The starting design is a 75-residue minibinder that rests a small sheet and a helix against its target, an oxidoreductase molybdopterin binding domain-containing protein from Acidobacteriaceae. All structures and binding effects here are computed, not measured.

Target sequence: MKTLRLTLLSALLLAPLAQAQMDHASRPKGTPSTTLTVTAAGKTTTYSPADLAALPQKTVKVANAHTHTDQTYTGPLLTDLLAKSGADTGKPLLRTYIKALGTDKYWVLYSGIEIDPASHLGDTIVALTLDGQPLTENGAFQLVSSDDKKPQRWVRNLTALTVVLPE

Starting binder sequence: DEEEEAGLRVFREDGRDADGNPYRRFSIAGGEDADPEVARMAERLFLNLVRHDLEVPPEFRDFLDRHPQFARMLQ

The predicted pose of the binder on its target:
């Protein structure tokens, strides 16, 4: 497919892209997140870090080109948290999306397919720790996806998740 | 990461399902600077794409004509 060669040529636009990635660290930070609100199945549930720590924990290891080290994030699968919140994580999940919101108003849409372990190779977690320590600059919660090549979708200071169903 | 328009970012990545078969992942991100009307339309378009029906409903044709980076992501 010609798209692979076009993506290599798109690398010539890396200055704005690289600035956007570095702007995660340099842009004004929102309030550090301390709770996570999940809206699913017509109800809203608010969680503390301890509530998420009680769920089964998964580990996502990623390379950090800026520190020249691997980083290890740990936290529950997003789908396990959604199920705990009352979402139907079976086939109905495949027809939904999840809006993830940070305290700085940054938001990302995740498809139900890409977070479902039965449908997608890779894990999406709500990280609670980085390298065995609580998150400090990114609040108490951060989304991390093992299959992403870049951290642009990993919402920092994560404060809200909304399961959005078709109308 | 591919393009920005009206305060939105559009991502397209190839992925693999649990059986190893390829599929295309789409994602949209925005922030406080996102144009609220454009963001609303983009969310509704994204919802249609996650239903595995990649047919673009006719009501999105005018939106895609005005925002060609979203149209390119559907190719």
């Amino acid at each position: 497919m010609k798209t692979l060669r076009l993506t290599l040529l798109s690398a010539l636009l890396l200055a704005p892209l690289a600035q956007a990635q570095m702007d995660h660290a340099s842009r004004p930070k929102g309030t550090p997140s301390t709770t996570l609100t999940v809206t699913a199945a017509g109800k809203t549930t608010t969680y503390s870090p301890a509530d998420l720590a009680a769920l089964p924990q998964k580990t996502v290891k990623v390379a950090n080109a800026h520190t020249h080290t691997d980083q290890t994030y740990t936290g529950p699968l997003l789908t396990d948290l959604l199920a705990k919140s009352g979402a139907d994580t079976g086939k109905p999940l495949l027809r939904t999306y999840i809006k993830a919101l940070g305290t700085d108003k940054y938001w990302v849409l995740y498809s139900g397919i890409e977070i479902d372990p039965a449908s997608h190779l890779g894990d999406t977690i709500v990280a609670l720790t980085l390298d065995g320590q609580p998150l400090t600059e990114n609040g108490a919660f951060q989304l991390v996806s093992s299959d992403d090549k870049k951290p642009q979708r990993w919402v920092r200071n994560l404060t809200a998740l909304t399961v959005v169903l078709p109308e | 990461d591919e393009e920005e328009e009206a305060g939105l970012r559009v991502f397209r990545e190839d992925g693999r399902d649990a059986d190893g078969n390829p599929y295309r992942r789409f994602s949209i991100a925005g922030g406080e600077d996102a144009d609220p009307e454009v963001a609303r339309m983009a969310e509704r378009l994204f919802l249609n794409l996650v239903r595995h029906d990649l047919e673009v409903p006719p009501e999105f044709r005018d939106f895609l004509d005005r925002h060609p980076q979203f149209a390119r992501m559907l190719q």

The binder's third strand pairs with a target strand, I28 and G30 making backbone hydrogen bonds to target L109 and W107. Binder S27 hydrogen-bonds to target R153 and the L109 backbone. On the binder's helix, E43 forms a salt bridge with target K99, while F46 and L47 lie against target Y97. Every substitution is in the binder, and each mutant builds on the running best, initially this design.

With S27→A/E43→D on the binder, predicted binding goes down versus the running best. Alanine lacks serine's hydroxyl and loses its hydrogen bonds. Aspartate, a carbon shorter than glutamate, gives up the salt bridge to target K99 and a hydrogen bond to Y97. Either loss could be responsible.

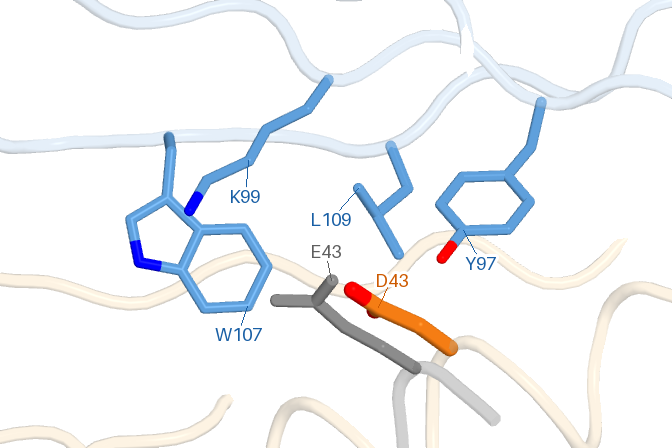
Binder E43→D near target Y97, K99 and L109, with the old side chain gray, the new one orange and target residues blue. These views use one predicted model apiece and draw its polar contacts as dashes; the text goes by what most predictions agree on, which may be fewer bonds.

For F11→Y/E43→D, modelled binding deteriorates versus the running best. Binder F11 originally lies against target Q152 and R153, but the mutant cannot be placed reliably, so its contacts are unknown. The recurrence of D43 casts suspicion on it without isolating it.

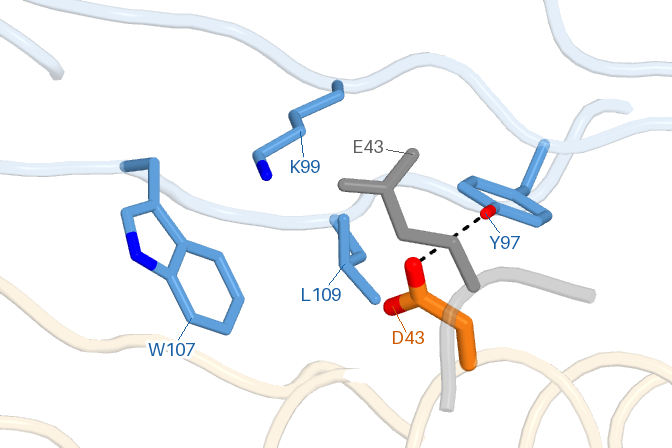
Binder E43→D with target Y97, K99, W107 and L109.

The verdict on R44→Y/L47→A is a predicted improvement. Position 44 makes no lasting target contact either way, and A47 still touches target Y97 and P166. The binder shifts, bringing its V50 against target T96 and its R51 against target E167. A smaller side chain may let the helix settle, though neither substitution is tested alone. Both are carried forward in the new running best.

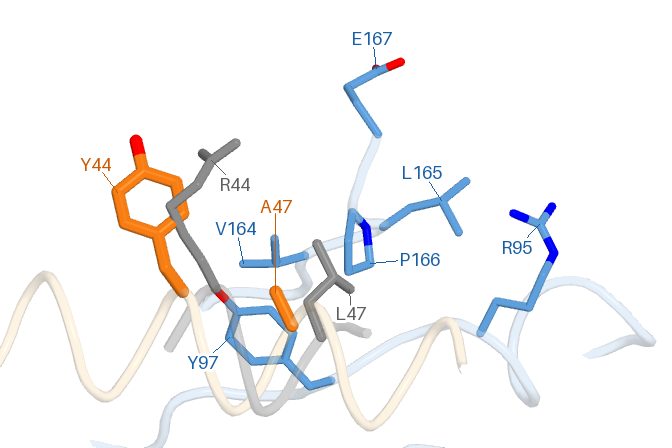
Binder R44→Y/L47→A with target R95, Y97, P166 and E167.

Carrying A39→D/F46→H, the binder is predicted to bind worse than the running best. D39 brings a charge against target W107. H46 keeps contact with target L109 and S111 but loses Y97 and Y110. Both substitutions put polar groups on a largely hydrophobic surface, a plausible cost.

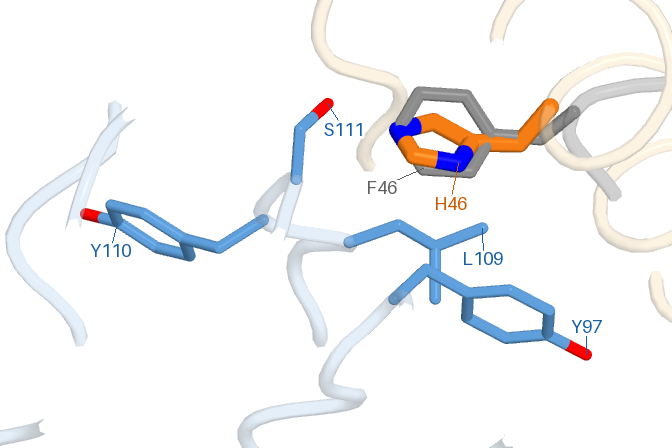
Binder F46→H with target Y97, L109, Y110 and S111.

Upon G31→S/E43→F, the complex is expected to form far less readily. Position 31 only grazes the target before and after. F43 still touches target Y97 and L109, but its ring cannot supply the hydrogen bond to Y97 or the salt bridge to K99. Binder F46 also loses packing, which may add to the damage.

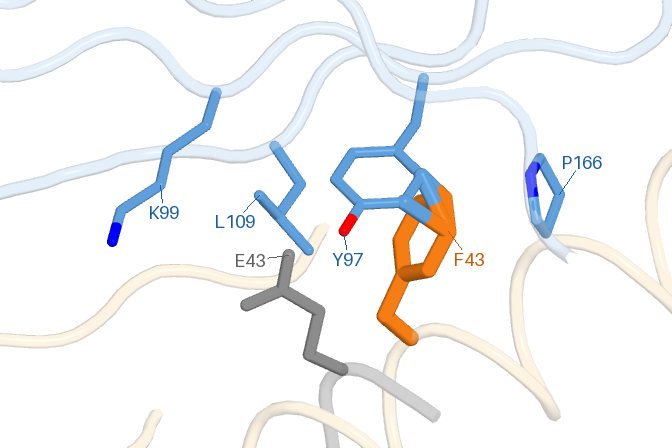
Binder E43→F with target Y97, K99 and L109.

With R16→E/A47→G applied, predicted binding is maintained, and the running best stands. Position 16 has no steady target partner with either charge. Glycine only brushes target Y97 and P166, which suggests that alanine's packing there is dispensable.

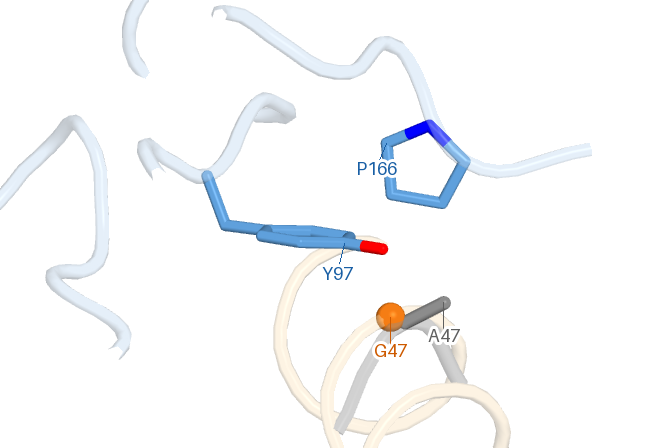
Binder A47→G with target Y97 and P166.

S27→F/I28→V sends computed binding sharply down versus the running best. F27 still touches target R153 but loses the hydrogen bond to the L109 backbone. V28 preserves the strand pairing and the contact with target W107, so the bulky ring at 27 is the likelier cause.

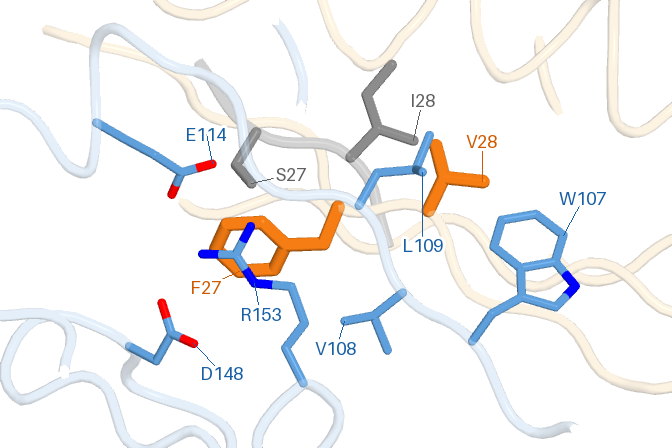
Binder S27→F/I28→V with target W107, L109 and R153.

With A18→L/S27→A, predicted binding deteriorates versus the running best. Binder A18 only skims target H120, whereas leucine lies against target A118 and S119. A27 again forfeits the bond to the target L109 backbone, and the added loop contact may be too little to compensate.

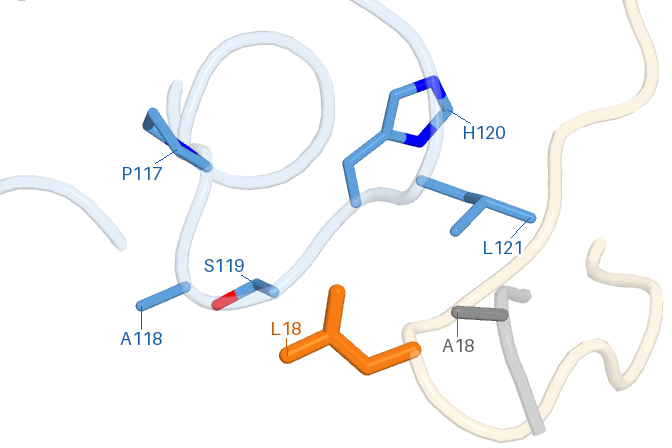
Binder A18→L with target A118, S119 and H120.

R9→M/G31→A is computed to give an equivalent binder, leaving the running best unchanged. Both positions stay at the fringe, 9 near target M22 and Q152, and 31 near target K105 and Y106. Binder R16 gains a backbone hydrogen bond to target L121, so a new contact need not mean a net gain.

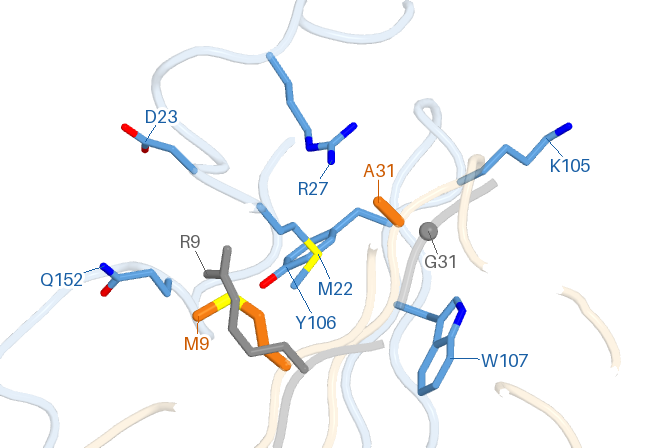
Binder R9→M/G31→A with target M22, K105, Y106 and Q152.

Carrying E32→Q/A47→F, the binder is modelled to bind worse than the running best. Q32 drops the negative charge and most of the contact with target K105. F47 touches target Y97 and P166 as alanine does, but binder R51 leaves target E167. Bulk at 47 may displace the helix, although the loop change could also matter.

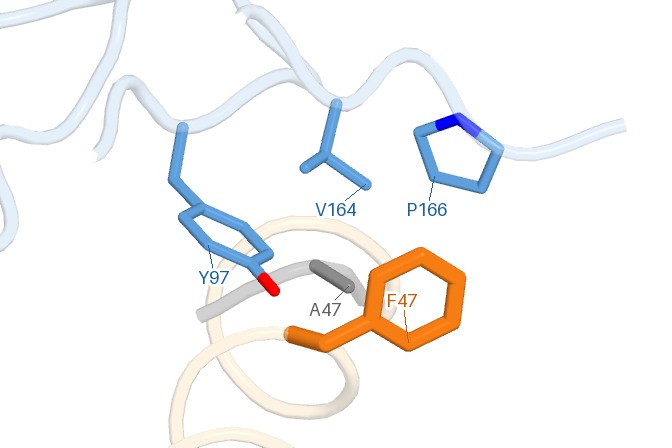
Binder A47→F with target Y97, V164 and P166.

Upon A29→T/L54→V, the complex is predicted to form less readily. Threonine keeps alanine's contacts with target Y106 and V108, and position 54 stays off the interface. The binder shifts, but the contacts do not explain the decline.

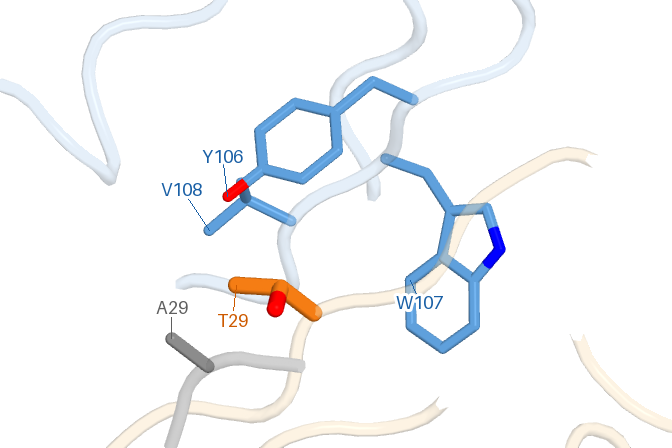
Binder A29→T with target Y106, W107 and V108.

With R25→K/A47→V applied, expected binding is reduced. Arginine forms salt bridges with target E114 and D148, whereas lysine pairs with D147 and D148. V47 still meets target Y97 and P166, but binder V50 leaves target R95 and T96. This fits a preference for a small residue at 47 without proving it.

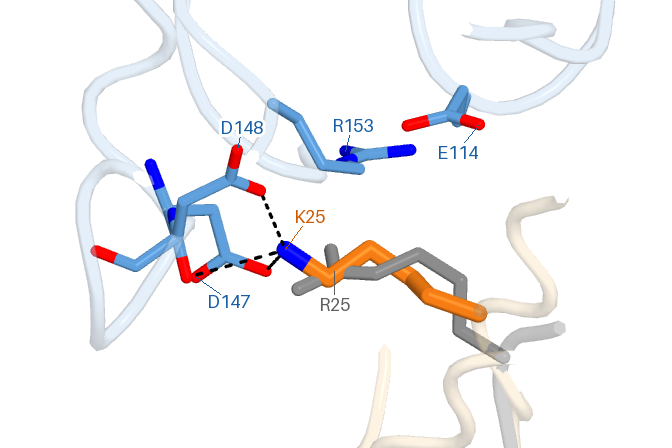
Binder R25→K with target E114, D147 and D148, the old binder laid onto the new pose.

E13→Y/S27→L takes predicted binding far below the running best. Beforehand, binder E13 sits near the like-charged target D148, and binder S27 bonds to the target L109 backbone. No dependable placement emerges for the mutant, but leucine's side chain cannot make that bond, making it a reasonable suspect.

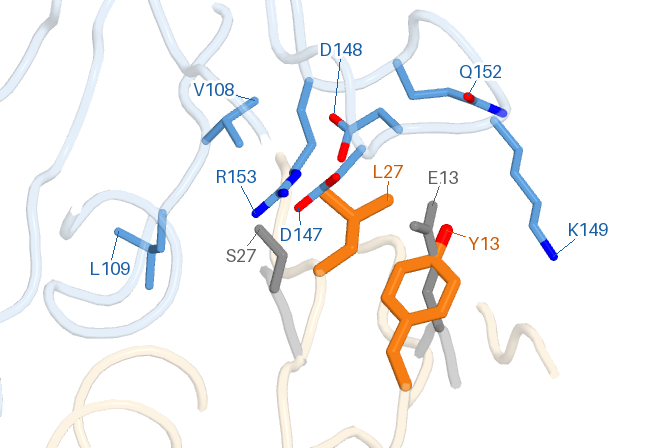
Binder E13→Y/S27→L with target L109, D148 and R153.

For I28→M/E32→D, modelled binding holds steady, and the running best is kept. M28 retains contact with target W107 and the backbone bond to L109, which needs no particular side chain. D32 stays against target K105 and adds a salt bridge to target R27, without evident benefit overall.

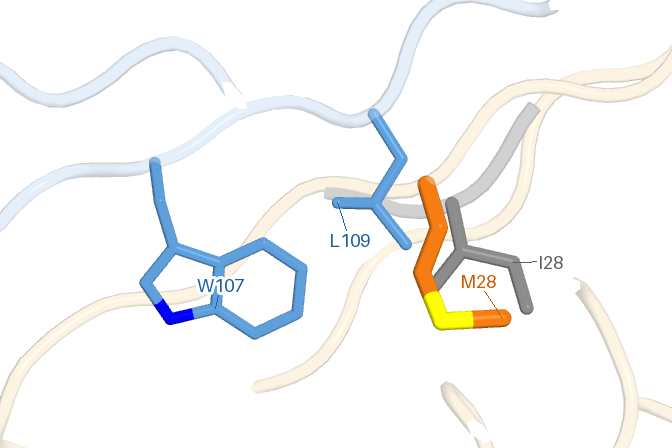
Binder I28→M with target W107 and L109, the old binder laid onto the new pose.

The predicted verdict on I28→V/F46→Y is an equivalent binder, so neither substitution is adopted. V28 preserves the strand pairing. Y46 keeps phenylalanine's contacts with target Y97, L109, Y110 and S111 and adds a hydrogen bond to the S111 backbone. Tolerance of valine here points further to F27 as the problem in S27→F/I28→V.

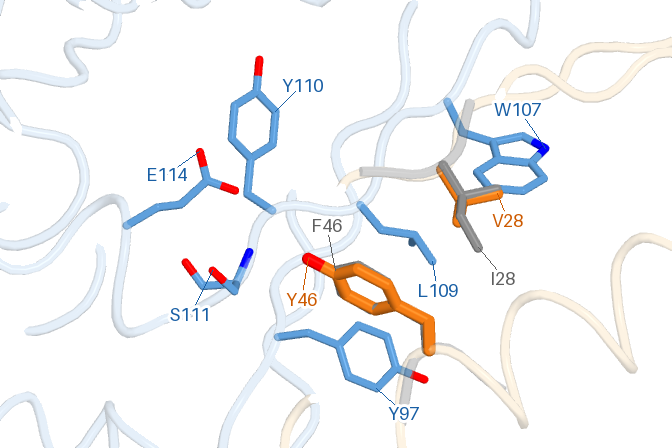
Binder I28→V/F46→Y with target Y97, W107, L109 and S111.

Carrying L8→R/F46→H, the binder is expected to bind far worse than the running best. The original L8 covers target W107, and F46 covers the patch around target Y97 and L109. The mutant's position is too uncertain to read contacts from, but making both hydrophobic residues polar plausibly undermines that packing.

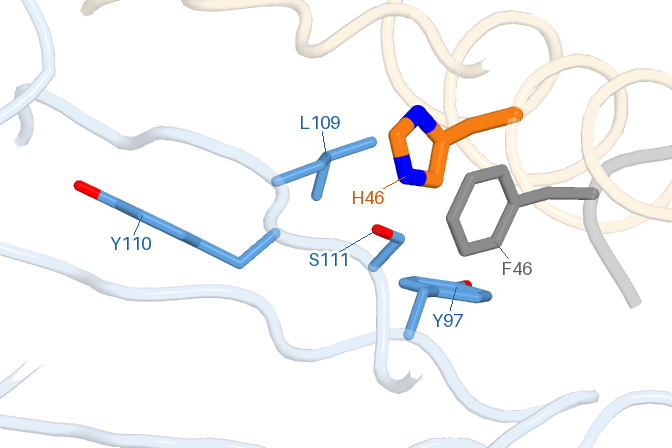
Binder F46→H with target Y97, L109, Y110 and S111.

Upon E13→W/Y44→R, the complex is predicted to form more readily, and this mutant becomes the running best. Tryptophan removes a negative charge near target D148, lies against target E114, D147 and R153, and hydrogen-bonds to D147. Binder R16 and A18 gain backbone bonds to target L121 and S119, while binder R25 loses its salt bridge to target E114. The restored R44 has no steady target contact, so W13 is the likelier contributor, though it is not isolated.

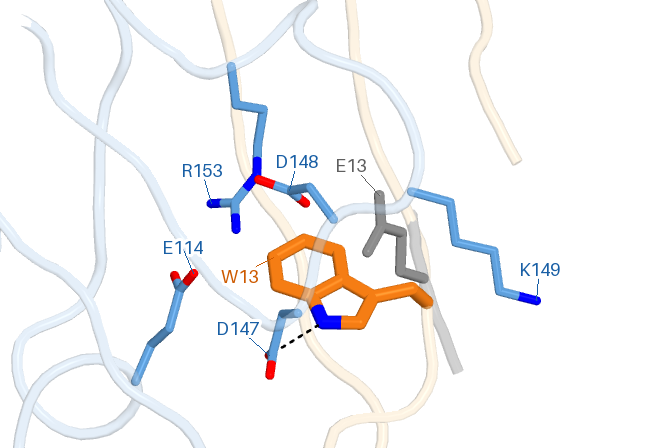
Binder E13→W with target E114, D147, D148 and R153.

That mutant is the best overall. With position 44 back to arginine, it differs from the start only by E13→W/L47→A, yet its predicted binding is far better and its interface is modelled with confidence.

Final binder sequence: DEEEEAGLRVFRWDGRDADGNPYRRFSIAGGEDADPEVARMAERLFANLVRHDLEVPPEFRDFLDRHPQFARMLQ

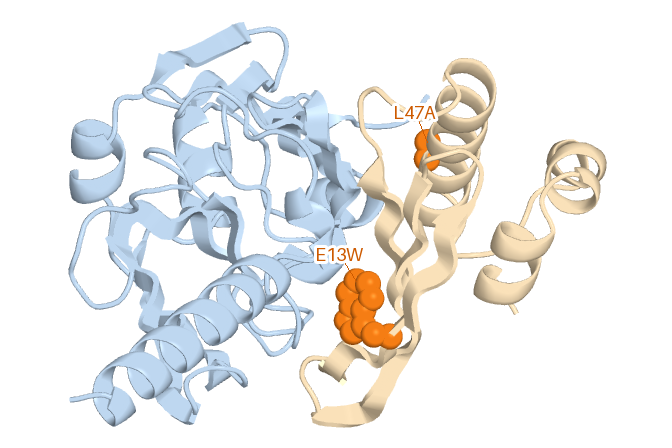
The whole final complex, target pale blue and binder pale orange, with the side chains from E13→W/L47→A as orange spheres.

Against this target, the predictions favor a binder strand that pairs with target W107 and L109 through positions 28 and 30. Isoleucine, valine and methionine all appear acceptable at 28, but 27 seems to need serine's small size and hydroxyl. Around that strand, they favor hydrophobic binder L8 over target W107, phenylalanine or tyrosine at 46 over target Y97 and L109, and a glutamate at 43 long enough to reach target K99. A small residue at binder position 47 and tryptophan at 13, facing target E114, D147 and R153, complete the preferred interface.

Because the substitutions come in pairs, the warnings are inferences too. The predictions argue against replacing binder S27, shortening or neutralizing E43, putting polar residues in place of L8 and F46 at the expense of their packing, and adding bulk at 47.